The starting design is a 120-residue nanobody whose placement on its target, leucine-rich repeat-containing protein 1 from Trichoplax sp. H2, cannot be predicted with confidence.

The target sequence, possibly a single domain of the protein: GPLGSTIITSLQRKEGHSLGFSITGGFKQADGQYSGIYISKIAKDSIAAVDGKLSAGDILLKINDESMTNVPHSRAVQMLRSEGKIITIVASRQQ

The starting nanobody: QVQLQESGGGLVQPGGSLRLSCAASGSIYEIFRMGWYRQTPGNQRELVATITNDGTTNYADSLKGRFTISRENAENTVYLQMNSLKPEDTAIYYCKYLVLLRSGRLKTYWGQGTQVTVSS

This is the structural model for those sequences.
């Protein structure tokens, strides 16, 4: 469909280390809904960079079992900071 | 709204070099990806190269080693250095940006195109 290609990856967290990608979006719009959650940057030499599957501009669809559609920025950050050792990301990439 | 402006095209002899540039202006929150595409009459635009905001590059296989994409972080500008040009590189070259607008919408923008002609 028009969503582009789907990326699914699992990142193994190390205690005391970030996954190495930044998100933006999740901003409340006029209709009360939230804009999409996008990867804004992949830090050099990070867990995410070594994994190699995510890229700036990818829209996050799920973190573990939770949808990232119509969620505030703070919820997406909370999910990325969860205590689980393995974080599964489902994302979509536009052409 | 966002506007892209290419420059640097022209007529060049085989074996020569050109450097294209493309600058973006408008209501930009963030530019995730910049790229160059080219088109000959009767054909679809084909990928030349892309660069993401973290510097990761991707090139069409057939152009590997002759063309280099780069970006100027402070000025929202992407460049394409084209070396060892061949007649088959003759095309209109377009820049393309993947942009997150201040409105929160993700949108693709194209430049107007710049002609590159490689002829003896």
């Amino acid at each position: 469909g028009p969503l582009g290609s789907t990326i699914i990856t699992s990142l193994q967290r190390k205690e005391g280390h970030s996954l190495g990608f930044s998100i933006t979006g999740g901003f409340k719009q006029a209709d009360g809904q939230y804009s999409g959650i996008y990867i804004s940057k992949i830090a050099k030499d990070s867990i995410a960079a070594v994994d190699g599957k995510l890229s700036a501009g990818d829209i996050l669809l799920k973190i573990n079992d939770e949808s990232m559609t119509n969620v505030p920025h703070s919820r997406a950050v909370q999910m990325l900071r969860s205590e689980g050792k393995i974080i599964t990301i489902v994302a979509s990439r536009q052409q | 709204q966002v506007q892209l402006q290419e420059s640097g095209g022209g007529l060049v002899q085989p074996g020569g070099s050109l450097r294209l540039s493309c600058a973006a202006s408008g209501s930009i929150y963030e530019i995730f990806r910049m790229g160059w595409y080219r088109q000959t009459p009767g054909n679809q635009r084909e990928l030349v190269a892309t660069i993401t905001n973290d510097g990761t590059t991707n090139y069409a296989d057939s152009l590997k080693g002759r063309f280099t994409i780069s970006r100027e972080n402070a000025e929202n500008t992407v460049y394409l250095q084209m070396n060892s040009l061949k007649p088959e590189d003759t095309a209109i070259y377009y820049c393309k940006y993947l942009v997150l607008l201040r409105s929160g919408r993700l949108k693709t923008y194209w430049g107007q195109g710049t002609q590159v002609t490689v002829s003896s």

Residues are numbered sequentially along each chain, not by an antibody scheme, and every change is made in the binder. All structures and outcomes here come from computed models of the interface, not from measurement.

## Round 1: Y29F

The Y29F variant is built from the starting design and is predicted to be the stronger binder. The nanobody now takes a defined position, with F29 in CDR1 resting against target F27. Removing the hydroxyl probably makes the ring a better partner for this nonpolar side chain. The variant becomes the running best.

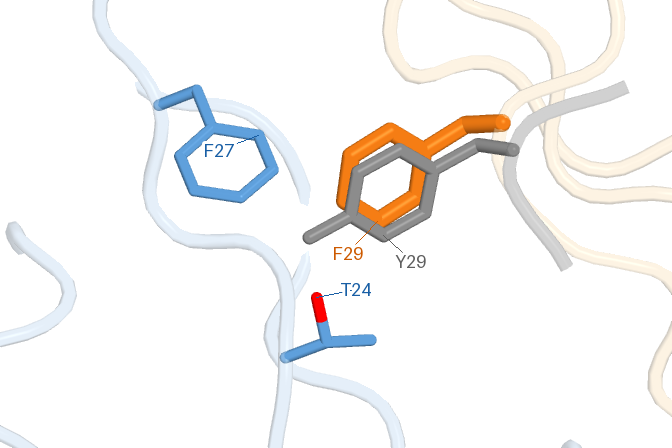
Y29F beside target T24 and F27, with the old side chain gray, the new one orange and target residues blue. In every panel, a dashed line is a polar contact in that particular model; some don't hold up in repeat predictions, and the text doesn't count them.

## Round 2: T52P

Here T52P is examined, and predicted binding is greatly diminished. T52 in CDR2 only grazes target S55, yet with proline the binder has no reliable placement. So light a contact explains little, and proline may instead distort the backbone. Threonine stays.

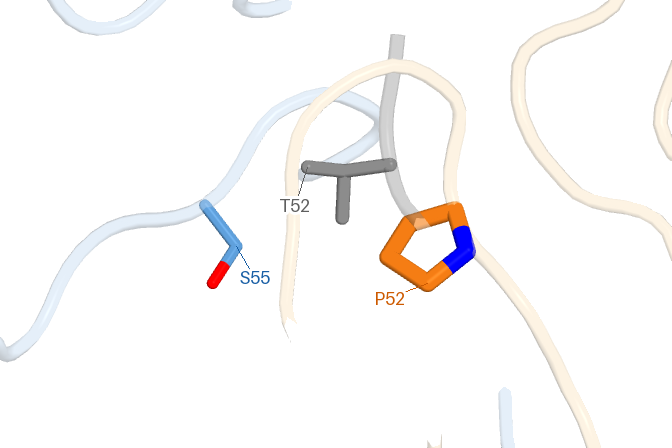
T52P beside target S55.

## Round 3: F32G

With F32G in place, the binder is predicted to fall far short of the running best. F32 in CDR1 lies against target T24, Y38, S40, A56 and G57. Glycine presumably leaves this broad patch uncovered, and the model no longer settles on a binding position.

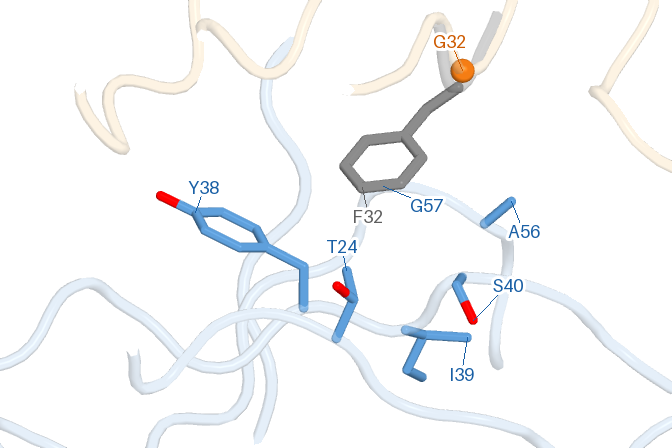
F32G laid onto the earlier pose, with target T24, Y38, I39, S40, A56 and G57.

## Round 4: L98Y

The L98Y variant, built from the running best, is modelled as much the weaker binder. L98 in CDR3 brushes target G57 and Q94, whereas tyrosine leaves the docking uncertain. There may be too little room here for an aromatic ring.

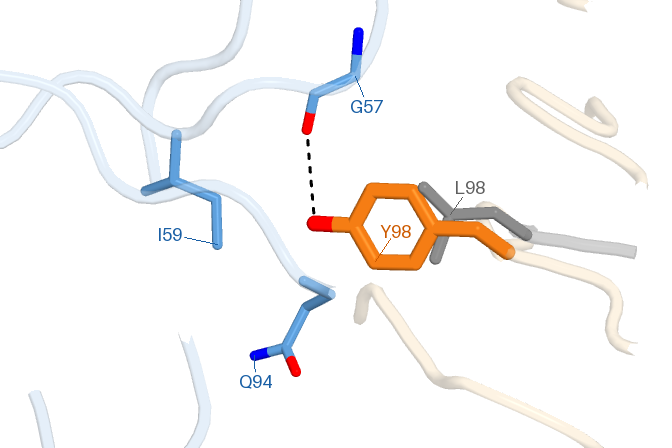
L98Y near target G57, I59 and Q94.

## Round 5: K96G, L100V, L106D

Here K96G, L100V and L106D are examined together, and computed binding drops sharply. In CDR3, K96 hydrogen-bonds to the backbone of target Q95, while L100 and L106 lean on target Y38. The variant has no dependable pose. Losing the lysine's bond or the leucines' nonpolar bulk could be responsible, but the effects cannot be separated.

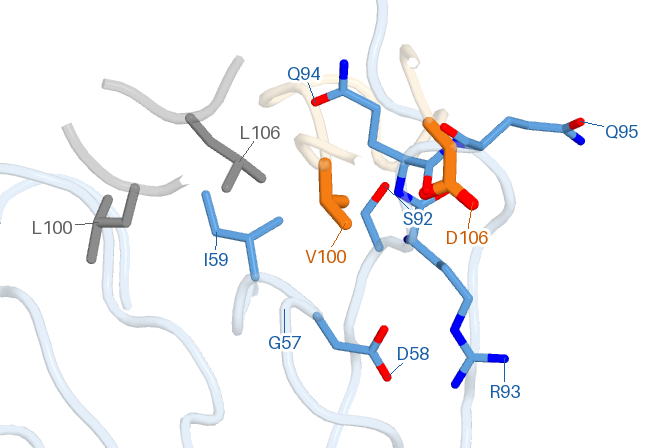
L100V and L106D laid onto the earlier pose, with target residues including G57, Q94 and Q95.

## Round 6: F29D, L106I

With F29D and L106I, the binder is expected to underperform the running best by a wide margin. Binder F29 and L106 normally meet target F27 and Y38, respectively, but the variant cannot be placed reliably. Charged aspartate seems a poor partner for an aromatic ring, although isoleucine's different branching may also matter.

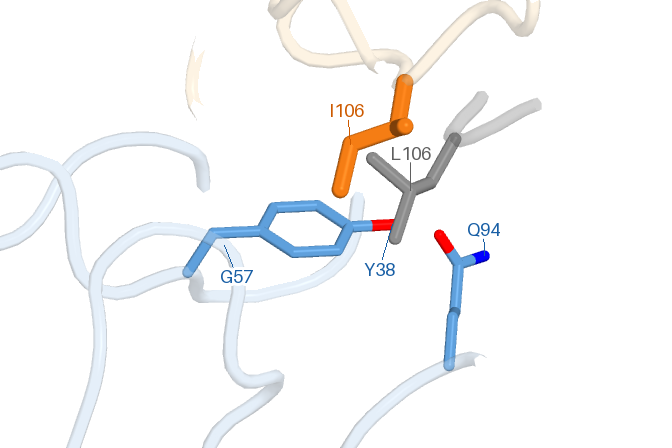
L106I near target Y38, G57 and Q94.

## Round 7: D54Q, L98E, L106M

The variant carrying D54Q, L98E and L106M is predicted to bind far more weakly than the running best. D54 in CDR2 hydrogen-bonds to the backbone of target I42, while binder L98 skims target G57 and Q94 and binder L106 meets target Y38. No clear pose survives the changes. Glutamine may be too long for the backbone bond, though either CDR3 change could share the blame.

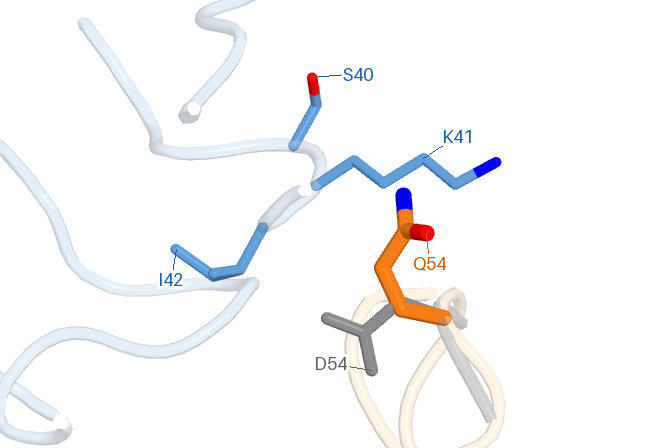
D54Q laid onto the earlier pose, with target S40, K41 and I42.

## Round 8: E30R, S103N, L106Y

This round examines E30R, S103N and L106Y, which greatly reduce predicted binding. Binder E30 lightly touches target T24 and S40, binder S103 just reaches target Q29, and binder L106 rests on target Y38. With a reversed charge and two other enlarged side chains, the placement becomes uncertain, and the contacts single out no cause.

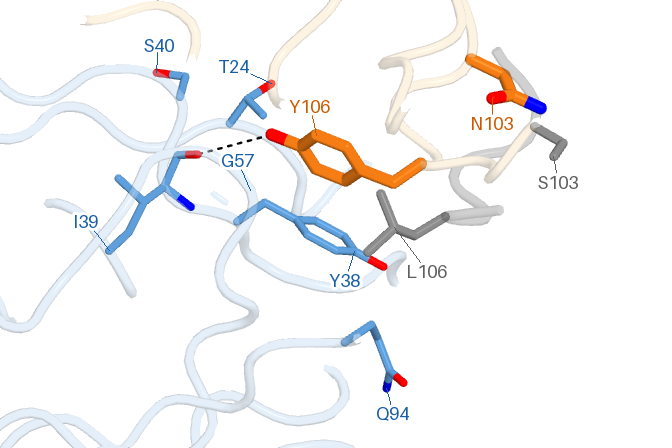
L106Y and S103N, with target residues including Y38, S40 and G57.

## Round 9: F29P, N53L, L98P

With F29P, N53L and L98P in place, the binder trails the running best badly in predicted affinity. The changes remove the ring that meets target F27, the CDR2 amide that bonds to the backbone of target S40, and the leucine near target G57 and Q94. These losses, or strain from the prolines, could explain why no convincing pose emerges.

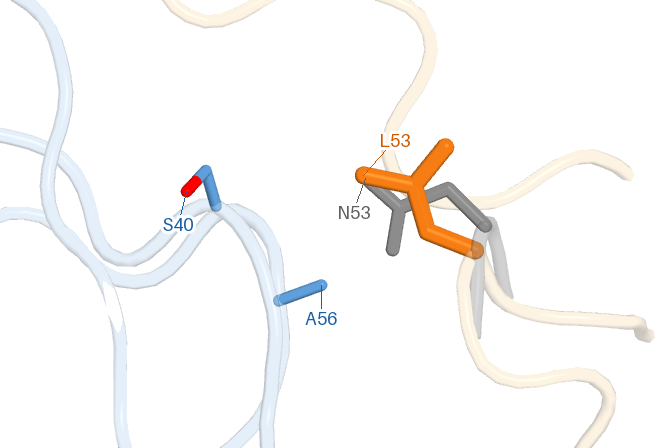
N53L laid onto the earlier pose, with target S40 and A56.

## Round 10: L106Q

The L106Q variant is built from the running best, which still carries only Y29F, and is predicted to be much the stronger binder. Like leucine, this CDR3 glutamine lies against target Y38, but it also hydrogen-bonds to the backbone of target G57. The site apparently suits a slender side chain with a neutral polar tip.

Elsewhere, binder E30 gains a hydrogen bond to target S40, and binder N53 and L100 settle against target K41 and F27, respectively. Binder F32 loses its packing against target S40. L106Q is carried forward.

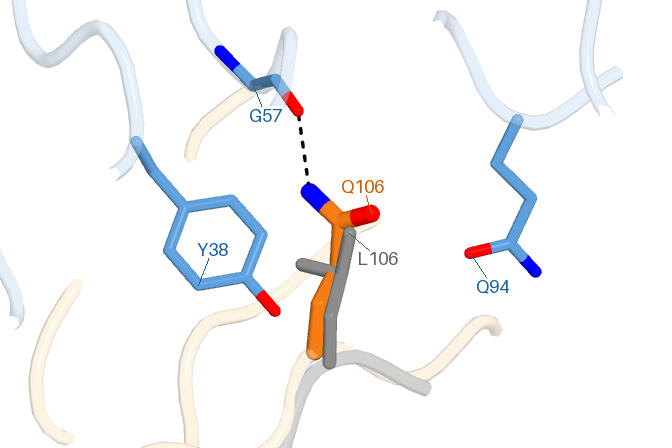
L106Q with target Y38, G57 and Q94.

## Round 11: F32I

Here F32I is examined, and modelled binding is severely weakened. Binder F32 covers target T24, Y38, A56 and G57, and with isoleucine the pose is unresolved. Since glycine and isoleucine both fare poorly, the patch probably needs the ring's breadth as well as its nonpolar character.

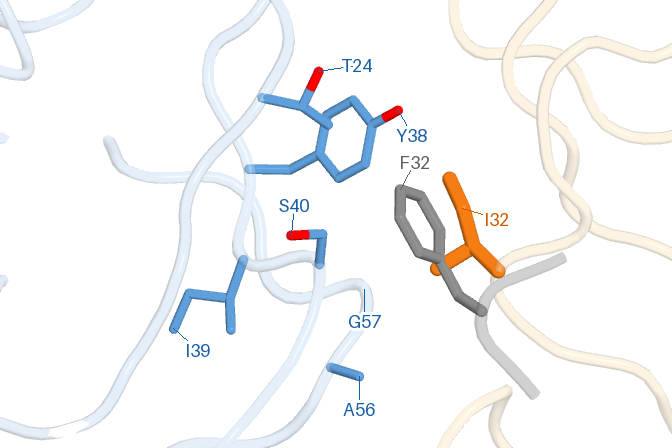
F32I with target T24, Y38, I39, S40, A56 and G57.

## Round 12: S103G

With S103G, the binder is predicted to lag far behind the running best. S103 in CDR3 makes glancing contact with target F27, Q29 and S35, whereas glycine only brushes target Y38. The nanobody shifts, and its L100 no longer packs against target F27. Glycine may leave the loop too flexible, and serine is retained.

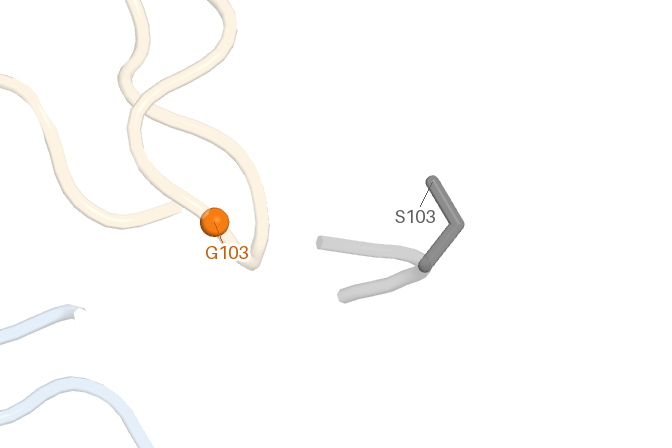
S103G, with the old binder laid onto the new pose and no target residue close enough to draw.

## Round 13: E30F, T108L

The variant with E30F and T108L is computed to bind more strongly than the running best. In CDR1, F30 trades a hydrogen bond to target S40 for packing against it. In CDR3, L108 lies against target Q95, where threonine only grazed target Q94. Binder R33 gains a bond to the backbone of target Q95, and binder D54 replaces N53 against target K41. Added nonpolar contact may explain the gain, though neither change is isolated. Both are kept.

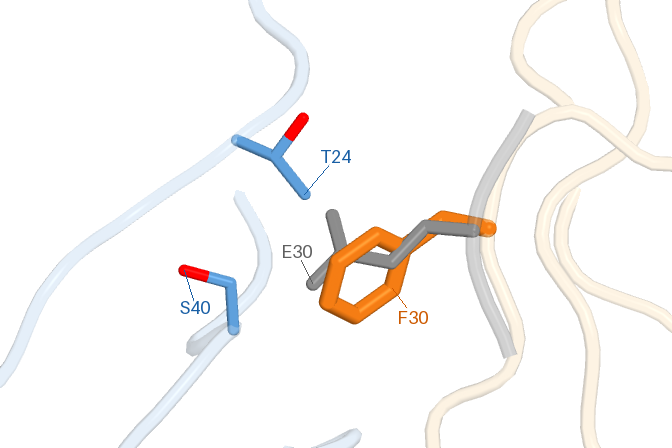
E30F beside target T24 and S40.

## Round 14: L98T

Here L98T is examined, and predicted binding is diminished. Threonine loses leucine's light contact with target G57 and Q94. Binder R33 exchanges its bonds to the backbone of target Q94 and Q95 for one to that of target A56, and comes close to target R93. The lost bonds and repulsion between the arginines may outweigh new packing of binder L108 against target Q94. Leucine stays.

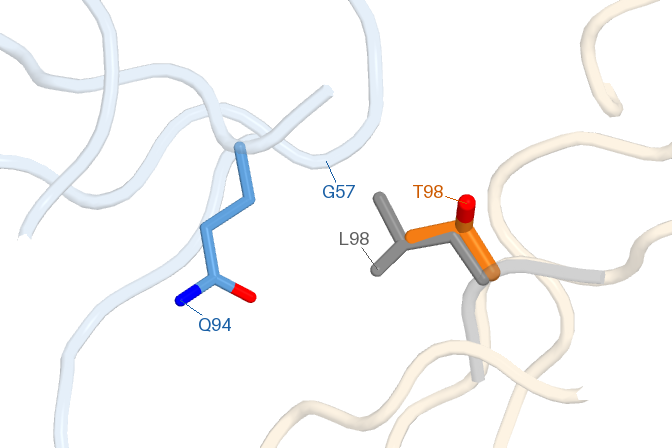
L98T near target G57 and Q94.

## Round 15: F30S, L100N

With F30S and L100N in place, the binder is expected to be far weaker than the running best. Binder F30 and L100 press against target S40 and Y38, respectively, and their polar replacements yield no trustworthy pose. Lost nonpolar contact at either site is a plausible cause.

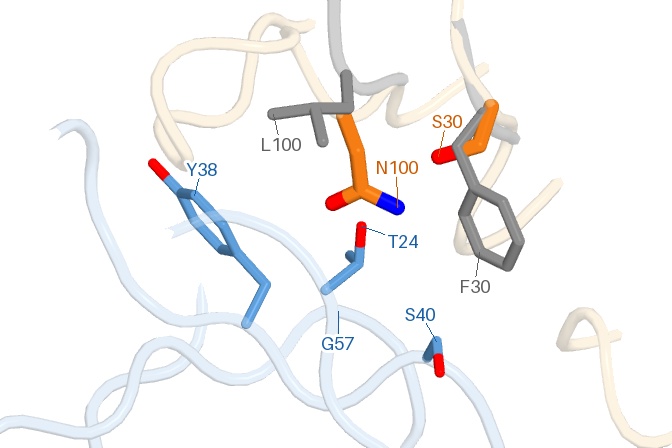
L100N and F30S laid onto the earlier pose, with target T24, Y38, S40 and G57.

## Round 16: G104F

The G104F variant is predicted to bind about as well as the running best. G104 in CDR3 skims target S35, G36 and Y38, whereas phenylalanine rests against target F27 and S35. Binder S103, however, loses a backbone hydrogen bond to target Q29, which may offset the added packing. The change is not adopted in this round.

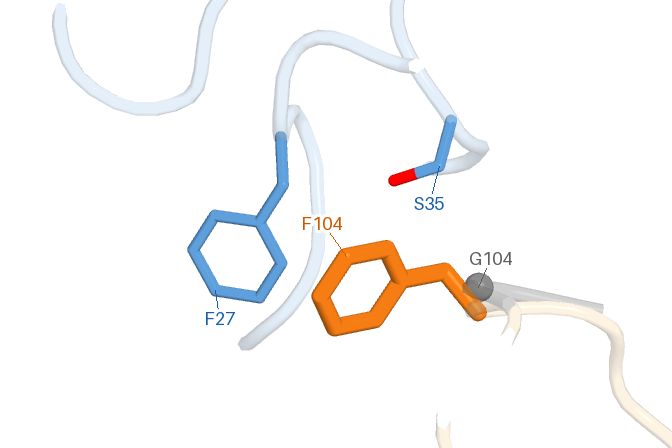
G104F beside target F27 and S35.

## Round 17: L101G, G104F, R105K

Here L101G, G104F and R105K are examined together in CDR3, and predicted binding is enhanced. Binder F104 replaces glycine's light contacts with packing against target F27. Binder positions 101 and 105 make no lasting target contact before or after. Since G104F alone is about neutral, one or both of its companions probably help indirectly, perhaps by adjusting the loop's shape. All three are kept.

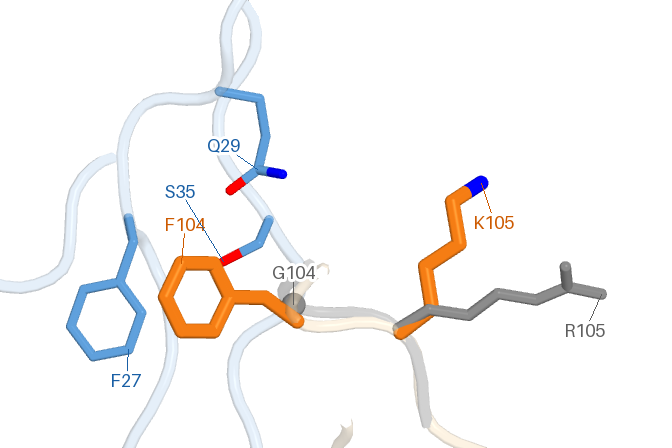
G104F and R105K with target F27, Q29 and S35.

## The final design

The best design overall carries Y29F, E30F, L101G, G104F, R105K, L106Q and T108L. It has a confidently modelled interface and is predicted to bind far better than the start.

Its sequence: QVQLQESGGGLVQPGGSLRLSCAASGSIFFIFRMGWYRQTPGNQRELVATITNDGTTNYADSLKGRFTISRENAENTVYLQMNSLKPEDTAIYYCKYLVLGRSFKQKLYWGQGTQVTVSS

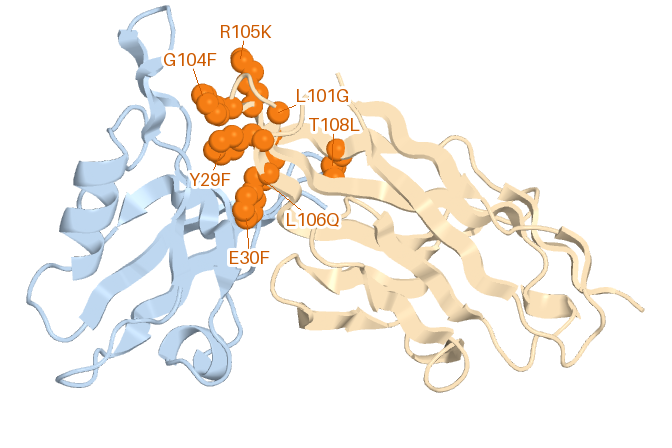
The final complex, with the target pale blue, the binder pale orange and side chains that differ from the start as orange spheres.

## What the target wants

The predictions favor aromatic side chains in CDR1: F29 against target F27, F32 across the patch around target Y38, A56 and G57, and, less certainly, F30 against target S40. In CDR3 they favor glutamine at 106, which both packs against target Y38 and bonds to the backbone of target G57. Leucines at binder 98, 100 and 108 meet target G57, Y38 and Q95, respectively, although only 98 is tested alone. Binder F104 adds a ring against target F27, but is favored only alongside nearby changes.

Polar groups supply hydrogen bonds around this packing. Binder N53 and D54 engage the target backbone at S40 and I42, binder R33 at Q94 and Q95, and binder K96 at Q95, while binder S103 makes a backbone bond to target Q29.

In the binder, the predictions argue against glycine or isoleucine at 32, proline at 52, tyrosine or threonine at 98, and glycine at 103. With less certainty, because those changes come in groups, they also discourage polar replacements at 29 and 100 and the removal of side chains that bond to the target's backbone.